The target is a putative redox protein from Bacillota.

Target sequence: MKANLSWDGKMGFTATGDSGHAIKMDVSAEAGGSDSGVRPLELLLHALGGCSGADVASILRKMQQKVEKFSIELDGTRAEEHPKRITQVHMIFRVAGHDIDPERVRHAVELSLTKYCSVAASLNATITHEVIVE

Starting nanobody, numbered sequentially along the chain: QVKLQQSGGGLVQPGGSLRLSCAASESILPFAFMGWYRQAPGNQRELVATIFHDDATNYADSVKGRFTISRDNAKNTVYLQMNNLEPGDTAVYYCNLDEGDFAVDGEDYWGQGTQVTVSS

Computed backbone of the complex, before any changes:
Amino acid sequence: MKANLSWDGKMGFTATGDSGHAIKMDVSAEAGGSDSGVRPLELLLHALGGCSGADVASILRKMQQKVEKFSIELDGTRAEEHPKRITQVHMIFRVAGHDIDPERVRHAVELSLTKYCSVAASLNATITHEVIVE
Amino acid sequence: QVKLQQSGGGLVQPGGSLRLSCAASESILPFAFMGWYRQAPGNQRELVATIFHDDATNYADSVKGRFTISRDNAKNTVYLQMNNLEPGDTAVYYCNLDEGDFAVDGEDYWGQGTQVTVSS
Repeated sequence: MKANLSWDGKMGFTATGDSGHAIKMDVSAEAGGSDSGVRPLELLLHALGGCSGADVASILRKMQQKVEKFSIELDGTRAEEHPKRITQVHMIFRVAGHDIDPERVRHAVELSLTKYCSVAASLNATITHEVIVE
Repeated sequence: QVKLQQSGGGLVQPGGSLRLSCAASESILPFAFMGWYRQAPGNQRELVATIFHDDATNYADSVKGRFTISRDNAKNTVYLQMNNLEPGDTAVYYCNLDEGDFAVDGEDYWGQGTQVTVSS
């Protein structure tokens, strides 16, 4: 897989990958950027939520769960010393629908985070989760 | 590209049994989800059974206790054992292998279909 980043002349970049969809990244004006895009570290949380979320949605469909609403909250804890990496991510999976079985939702999340999510496997962070069926 | 070859269908009387096979041209280990679907004339294709990478299973309510999905990784084959068959089980059955790689554009593959007919 490949990616290409084009510099905006300050501290921002427009990135494209194999899918052909673009993302703008930038930093704050105080840091010398234009505040015109997502922050680079935010993309790790977006990628983790997006990858695991797609896994869970697909697994729940294959478990014949009638999901009507689905969201994921992520909270990343950072080290105090440089490079201030994300050391832990806590994830809250919220699922609502018709006759949802909470055990099947927990199973889907566990399958994703331990077996299928390549983003989770690529992060050097402890990932914890909880499931809320509403 | 993975190719799926199905076999094992046919005509059977109510209460009878059939075993469907779905042989893959390559290893099935890369697939997160393996399943059987069926489609009766005039109906939408419906999920019948799924086996996950960790060997957990799910079955449609209409087939629970009668059908069993399994796999043999050494033979690259997925099976559906169908017992106590009913006329309502009459359909074309399709196997599906799904990579489940949603971090990128993962692929899924379908077998050619196998007719199962339960006489009434």

All structures and outcomes here are computed predictions about the binding interface, not measurements.

The first step makes D54H in the binder's CDR2 and F102N and A103N in its CDR3. D54 hydrogen-bonds to target H107 and rests on L111, F102 lies against target helix residues A54, D55 and S58, and A103 grazes target C51, S118 and V119. Binding under these changes is predicted to be impaired, so the starting design remains the incumbent, the best so far. The variant has no reliable pose, which leaves the cause open.

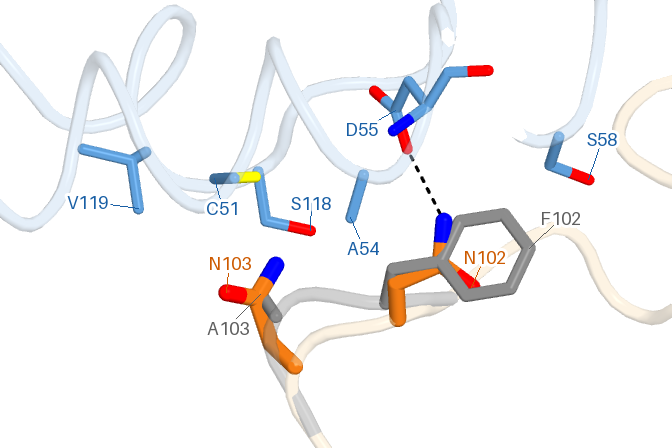
F102N and A103N near target C51, A54, D55 and S58, with old side chains gray, new ones orange and target residues blue. Here and below, any dashes link polar atoms that lie close in one sampled model; some don't hold up in repeat predictions, and the text doesn't count them.

Next come F33Q, D98Y and F102N. In CDR1, F33 contacts target I59, K62 and Y116, while in CDR3, D98 forms a salt bridge with target K62 and F102 covers the helix. If these changes were made, predicted binding would be severely compromised. No dependable pose emerges, though removing two partners of target K62 at once is a plausible cost.

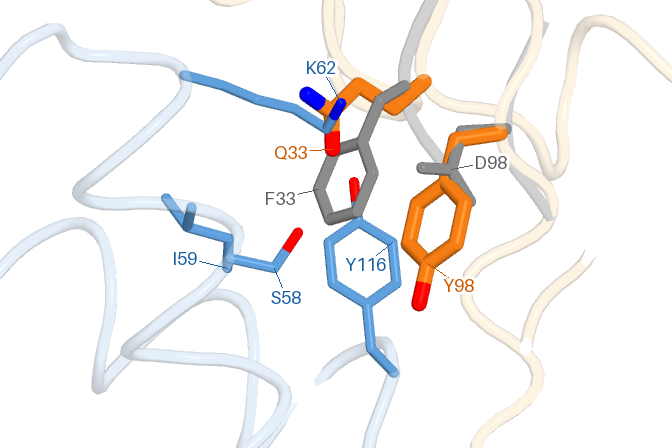
F33Q and D98Y laid onto the incumbent's pose, beside target S58, I59, K62 and Y116.

A32R in CDR1 is tried with H53D, A56I and T57I in CDR2. A32 and H53 each lean on target Y116 and make a backbone hydrogen bond to it. A56 brushes target H107, and T57 has no steady partner. The modelled interface is likely better than the incumbent's, and all four changes carry forward.

R32 and D53 form salt bridges with target D55 and K115 respectively, and both still engage Y116. I56 packs against target H107, I57 stays free, and D54 loses its hold on H107 and L111. Matched charges and a larger nonpolar contact may explain the gain, but no change is isolated.

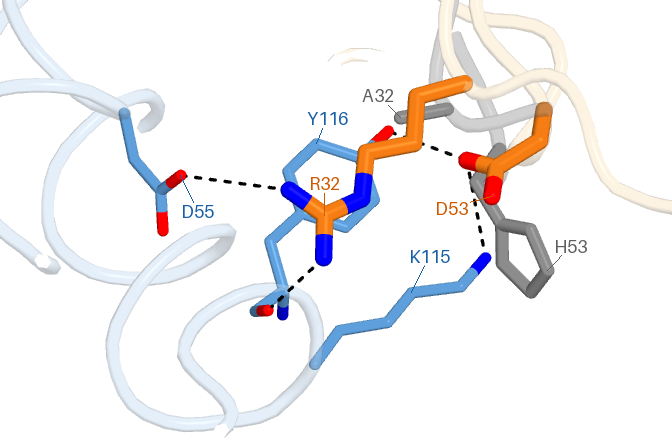
A32R and H53D with target D55, K115 and Y116.

The next step combines R32N, D53Q, D54W and N58L. R32 and D53 hold the new salt bridges, and D54 skims target L111 and K115. N58, in CDR2, contacts target M63 and hydrogen-bonds to Q64 and the K62 backbone. Binding is predicted to be greatly impaired. Without a trustworthy pose, we can only suspect the removal of charges and the bulk of tryptophan.

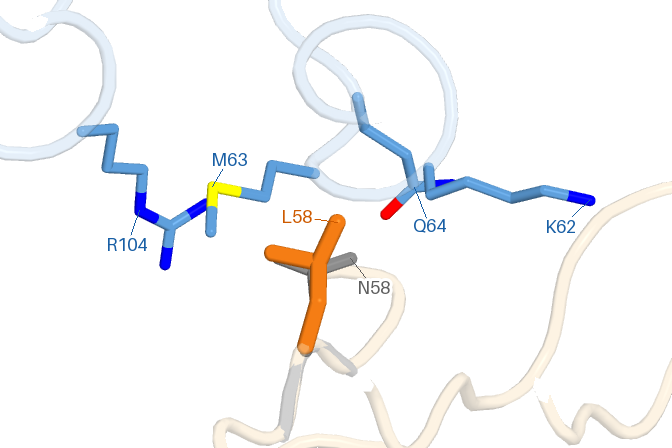
N58L laid onto the incumbent's pose, near target K62, M63, Q64 and R104.

R32V, D54H, I56H and A103M follow. R32 pairs with target D55 and I56 rests on target H107, whereas D54 and A103 make only glancing contacts. With these changes, binding would be expected to suffer badly. The pose is uncertain, but undoing two recently gained contacts could contribute.

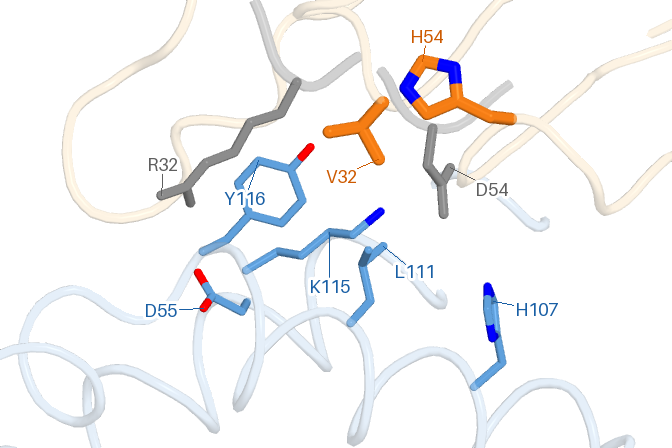
R32V and D54H with target D55, H107, L111, K115 and Y116.

F52L, D53S, N58G and F102G all shrink side chains. F52, in CDR2, sits among target I59, K62, M63 and L111. D53 pairs with target K115, N58 reaches target K62 through Q64, and F102 covers target A54, D55 and S58. The computed interface is far worse than the incumbent's.

The binder shifts. L52 keeps only target M63 and L111, S53 hydrogen-bonds to target Y116, G58 grazes target R104, and the G102 backbone bonds to target D55. Giving up so much packing together with a salt bridge may be too much at once.

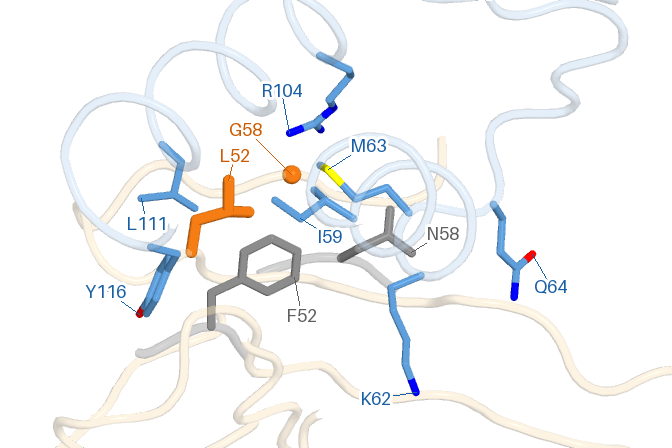
F52L and N58G among target I59, K62, M63, Q64, R104 and L111.

Now P30R in CDR1 joins G100L and D101L in CDR3. G100 just reaches target D55, and the other two have no steady contact. Binding under these changes is predicted to weaken. L100 settles against target K62 and Y116, L101 brushes target Y116 and S118, and R30 finds no partner. Meanwhile, R32 gains a backbone hydrogen bond to target Y116 but loses its salt bridge, and F33 leaves target I59 and Y116. The new packing seems to come at its neighbors' expense.

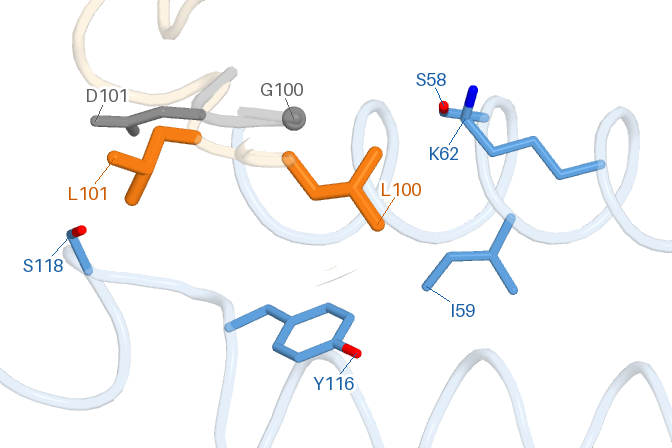
G100L and D101L near target K62, Y116 and S118.

T50D and Y59T alter CDR2 residues that lightly touch target K62 and Q64 respectively. If they were made, modelled binding would probably be much poorer. An aspartate near a lysine looks attractive on paper, but there is no reliable pose, and the old contacts do not explain so large a loss.

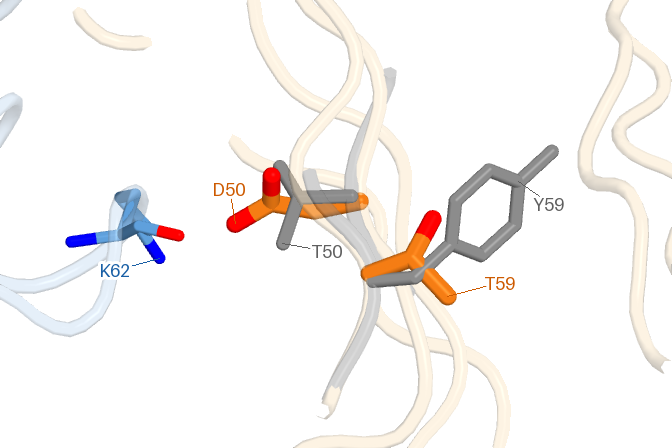
T50D and Y59T laid onto the incumbent's pose, beside target K62.

The next changes are P30S, F52L, I56G and D101L. P30 and D101 lack steady partners, while F52 and I56 together cover target I59, K62, M63, H107 and L111. The predicted interface falls far below the incumbent's. No pose can be trusted, although trimming two nearby nonpolar side chains may leave CDR2 poorly supported.

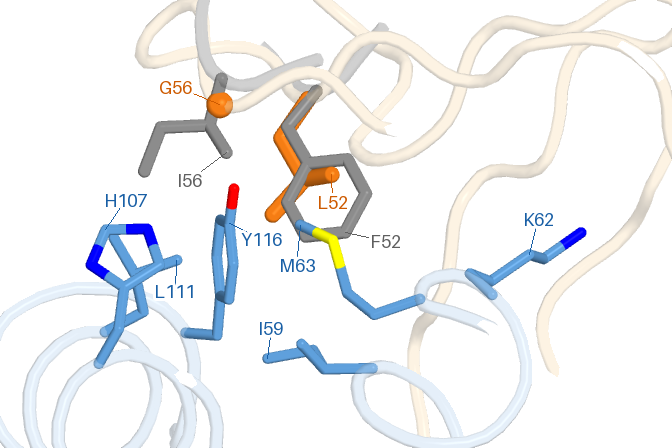
F52L and I56G with target I59, M63, H107 and L111.

N58L and F102H replace, respectively, a hydrogen-bond partner of target K62 and Q64 and the ring over target A54, D55 and S58. Binding is predicted to be impaired. L58 packs against target K62 and M63 without those hydrogen bonds. H102 keeps target A54 and D55, hydrogen-bonding to the latter, but drops S58, and framework L47 loses target Q64. The new contacts apparently do not repay the lost ones.

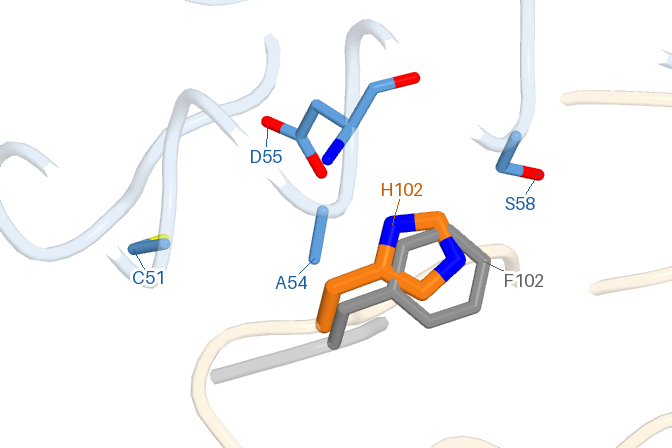
F102H beside target C51, A54, D55 and S58.

F33A, F52L and A103G come next. Both phenylalanines contact target I59 and K62, with F33 also reaching Y116 and F52 reaching M63 and L111. A103 skims target C51 and S118. With these changes, binding would be expected to improve, and this design becomes the incumbent.

A33 keeps only target K62, L52 keeps only target M63, and G103 remains marginal. Three hydrogen bonds appear elsewhere: binder Y37 to target K62, binder T50 to that lysine's backbone, and binder D54 to target H107. R32 and N58 lose their bonds to the target backbone, while binder K64 no longer sits near the like-charged target R104. Smaller side chains may let the binder seat differently. F52L also appeared in two losing designs, so its company seems to matter.

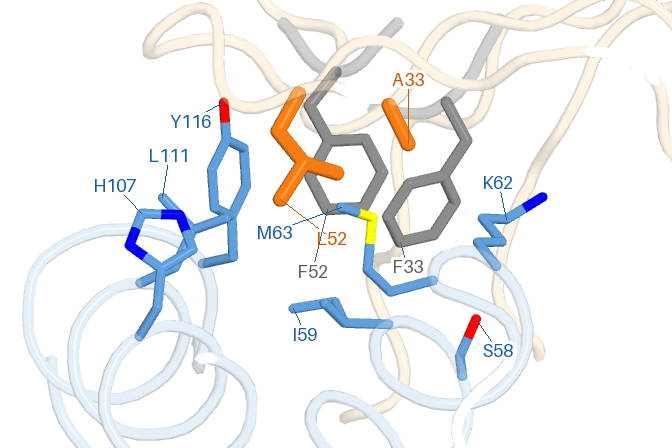
F52L and F33A among target I59, K62, M63, L111 and Y116.

From there, a step makes A33Y, D54T, D101S and F102W. A33 touches target K62, D54 bonds to target H107, D101 grazes target S118, and F102 rests on target A54 and S58. The modelled interface is much worse than the incumbent's.

Y33 contacts target S58, I59 and K62, hydrogen-bonding to S58. T54 moves to target K115, S101 is free, W102 keeps only target A54, and I56 gains target L111. However, T50 loses its bond to target K62, D98 its packing there, and I57 its backbone bond to target R104. The larger rings may disturb the seating.

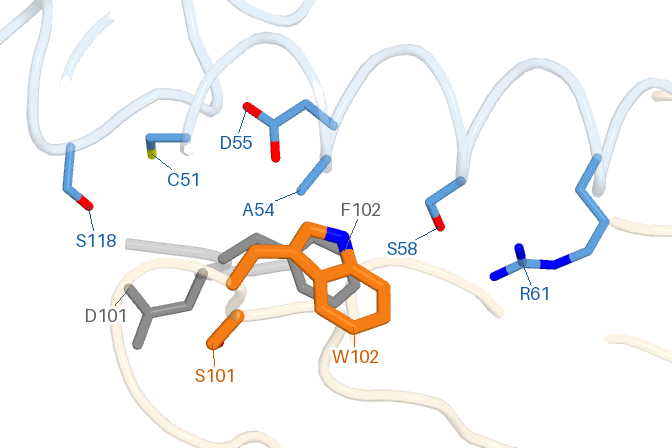
F102W and D101S near target A54, D55, S58, R61 and S118.

L29F, F31K and R32K in CDR1 are combined with E99R in CDR3. L29 has no steady partner, and F31 and E99 brush target Y116. R32 pairs with target D55, hydrogen-bonds to S58 and lies against I59 and Y116. Binding is predicted to drop sharply.

K32 retains the packing but neither polar link. K31 and K32 make backbone bonds to target Y116, while F29 and R99 are unengaged. D98 and D101 gain bonds to target S58 and S118, and D53 stops packing against Y116. Lysine may substitute poorly for arginine's broad hydrogen-bonding group, or the added positive charge may be unwelcome.

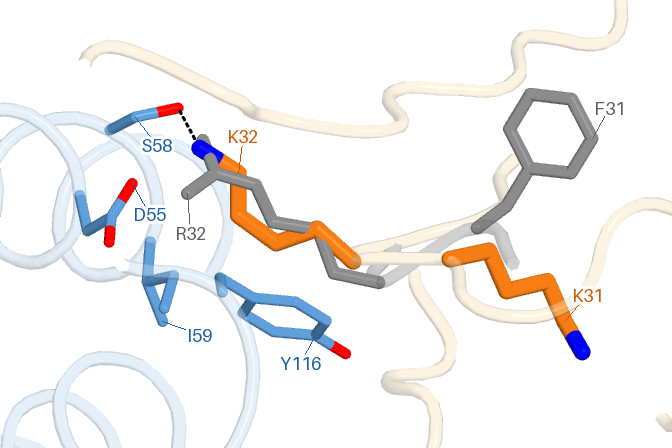
R32K and F31K with target D55, S58, I59 and Y116.

Another step makes P30S, I57T and F102S. P30 grazes target Y116, the I57 backbone bonds to target R104, and F102 covers target A54 and S58. If these changes were made, predicted binding would be about the same, so the incumbent stays. S30 is free, T57 keeps the backbone bond, and S102 touches target A54 and hydrogen-bonds to D55. Target K62 loses binder A33 but gains a salt bridge with binder D108. Polar gains may offset the missing ring.

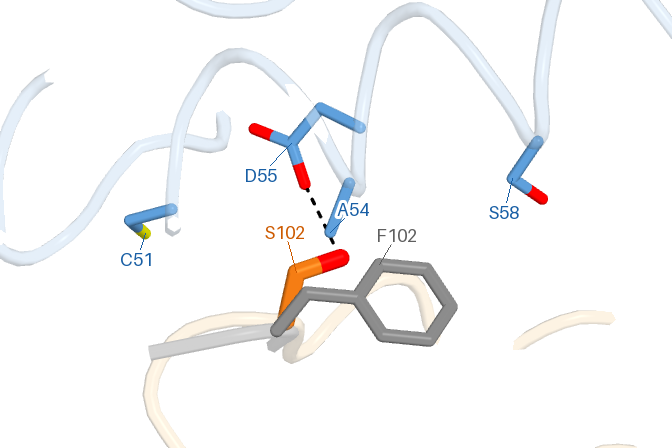
F102S beside target C51, A54, D55 and S58.

N58G is then paired with G100L. N58 contacts target M63 and hydrogen-bonds to Q64, while G100 has no steady partner. The computed interface is likely better than the incumbent's, and both changes are kept.

L100 packs against target Y116, and G58 only skims target K62 and M63. R32 loses its salt bridge, Y37 its bond to target K62, and L47 its contact with target Q64. Covering the tyrosine with leucine may outweigh these losses, though the contacts do not fully explain the gain. Each change appeared earlier in a losing design, with both F33 and other changes present.

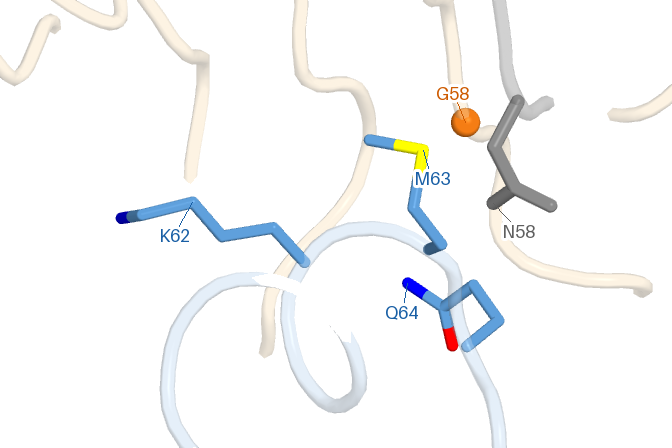
N58G with target K62, M63 and Q64.

This design is the best overall, carrying A32R, F33A, F52L, H53D, A56I, T57I, N58G, G100L and A103G. It is predicted to bind far better than the start, with moderate confidence in its modelled interface.

Final sequence: QVKLQQSGGGLVQPGGSLRLSCAASESILPFRAMGWYRQAPGNQRELVATILDDDIIGYADSVKGRFTISRDNAKNTVYLQMNNLEPGDTAVYYCNLDELDFGVDGEDYWGQGTQVTVSS

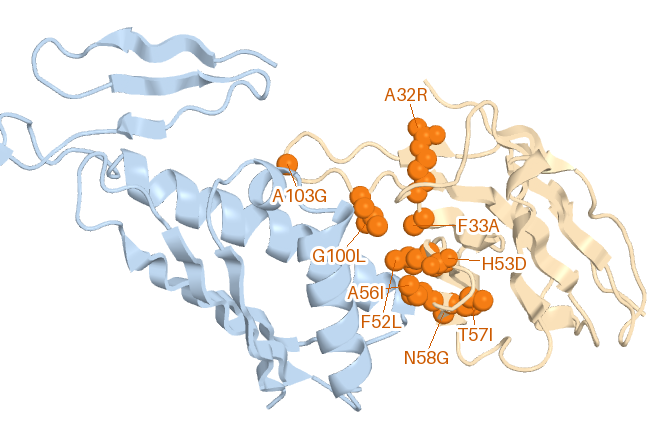
The final complex, with the target pale blue, the binder pale orange and side chains that differ from the start as orange spheres.

The predictions favor a binder that surrounds target K62, with an acidic side chain at binder position 98 and packing from A33, L47 and T50. They favor nonpolar cover around it: F31 and L100 on target Y116, L52 on target I59, and I56 across target M63, H107 and L111. Binder position 57 holds target R104 through its backbone, with either isoleucine or threonine. F102 covers target A54, D55 and S58, although serine is tolerated in one combination.

The predictions also favor keeping binder R32, D53 and D54, since every design replacing one fares worse, even though none is a main contact in the final model. They disfavor combinations that strip partners from target K62, remove I56, or enlarge positions 33 and 102 together. Because every step bundles changes, these preferences apply to combinations more securely than to single residues.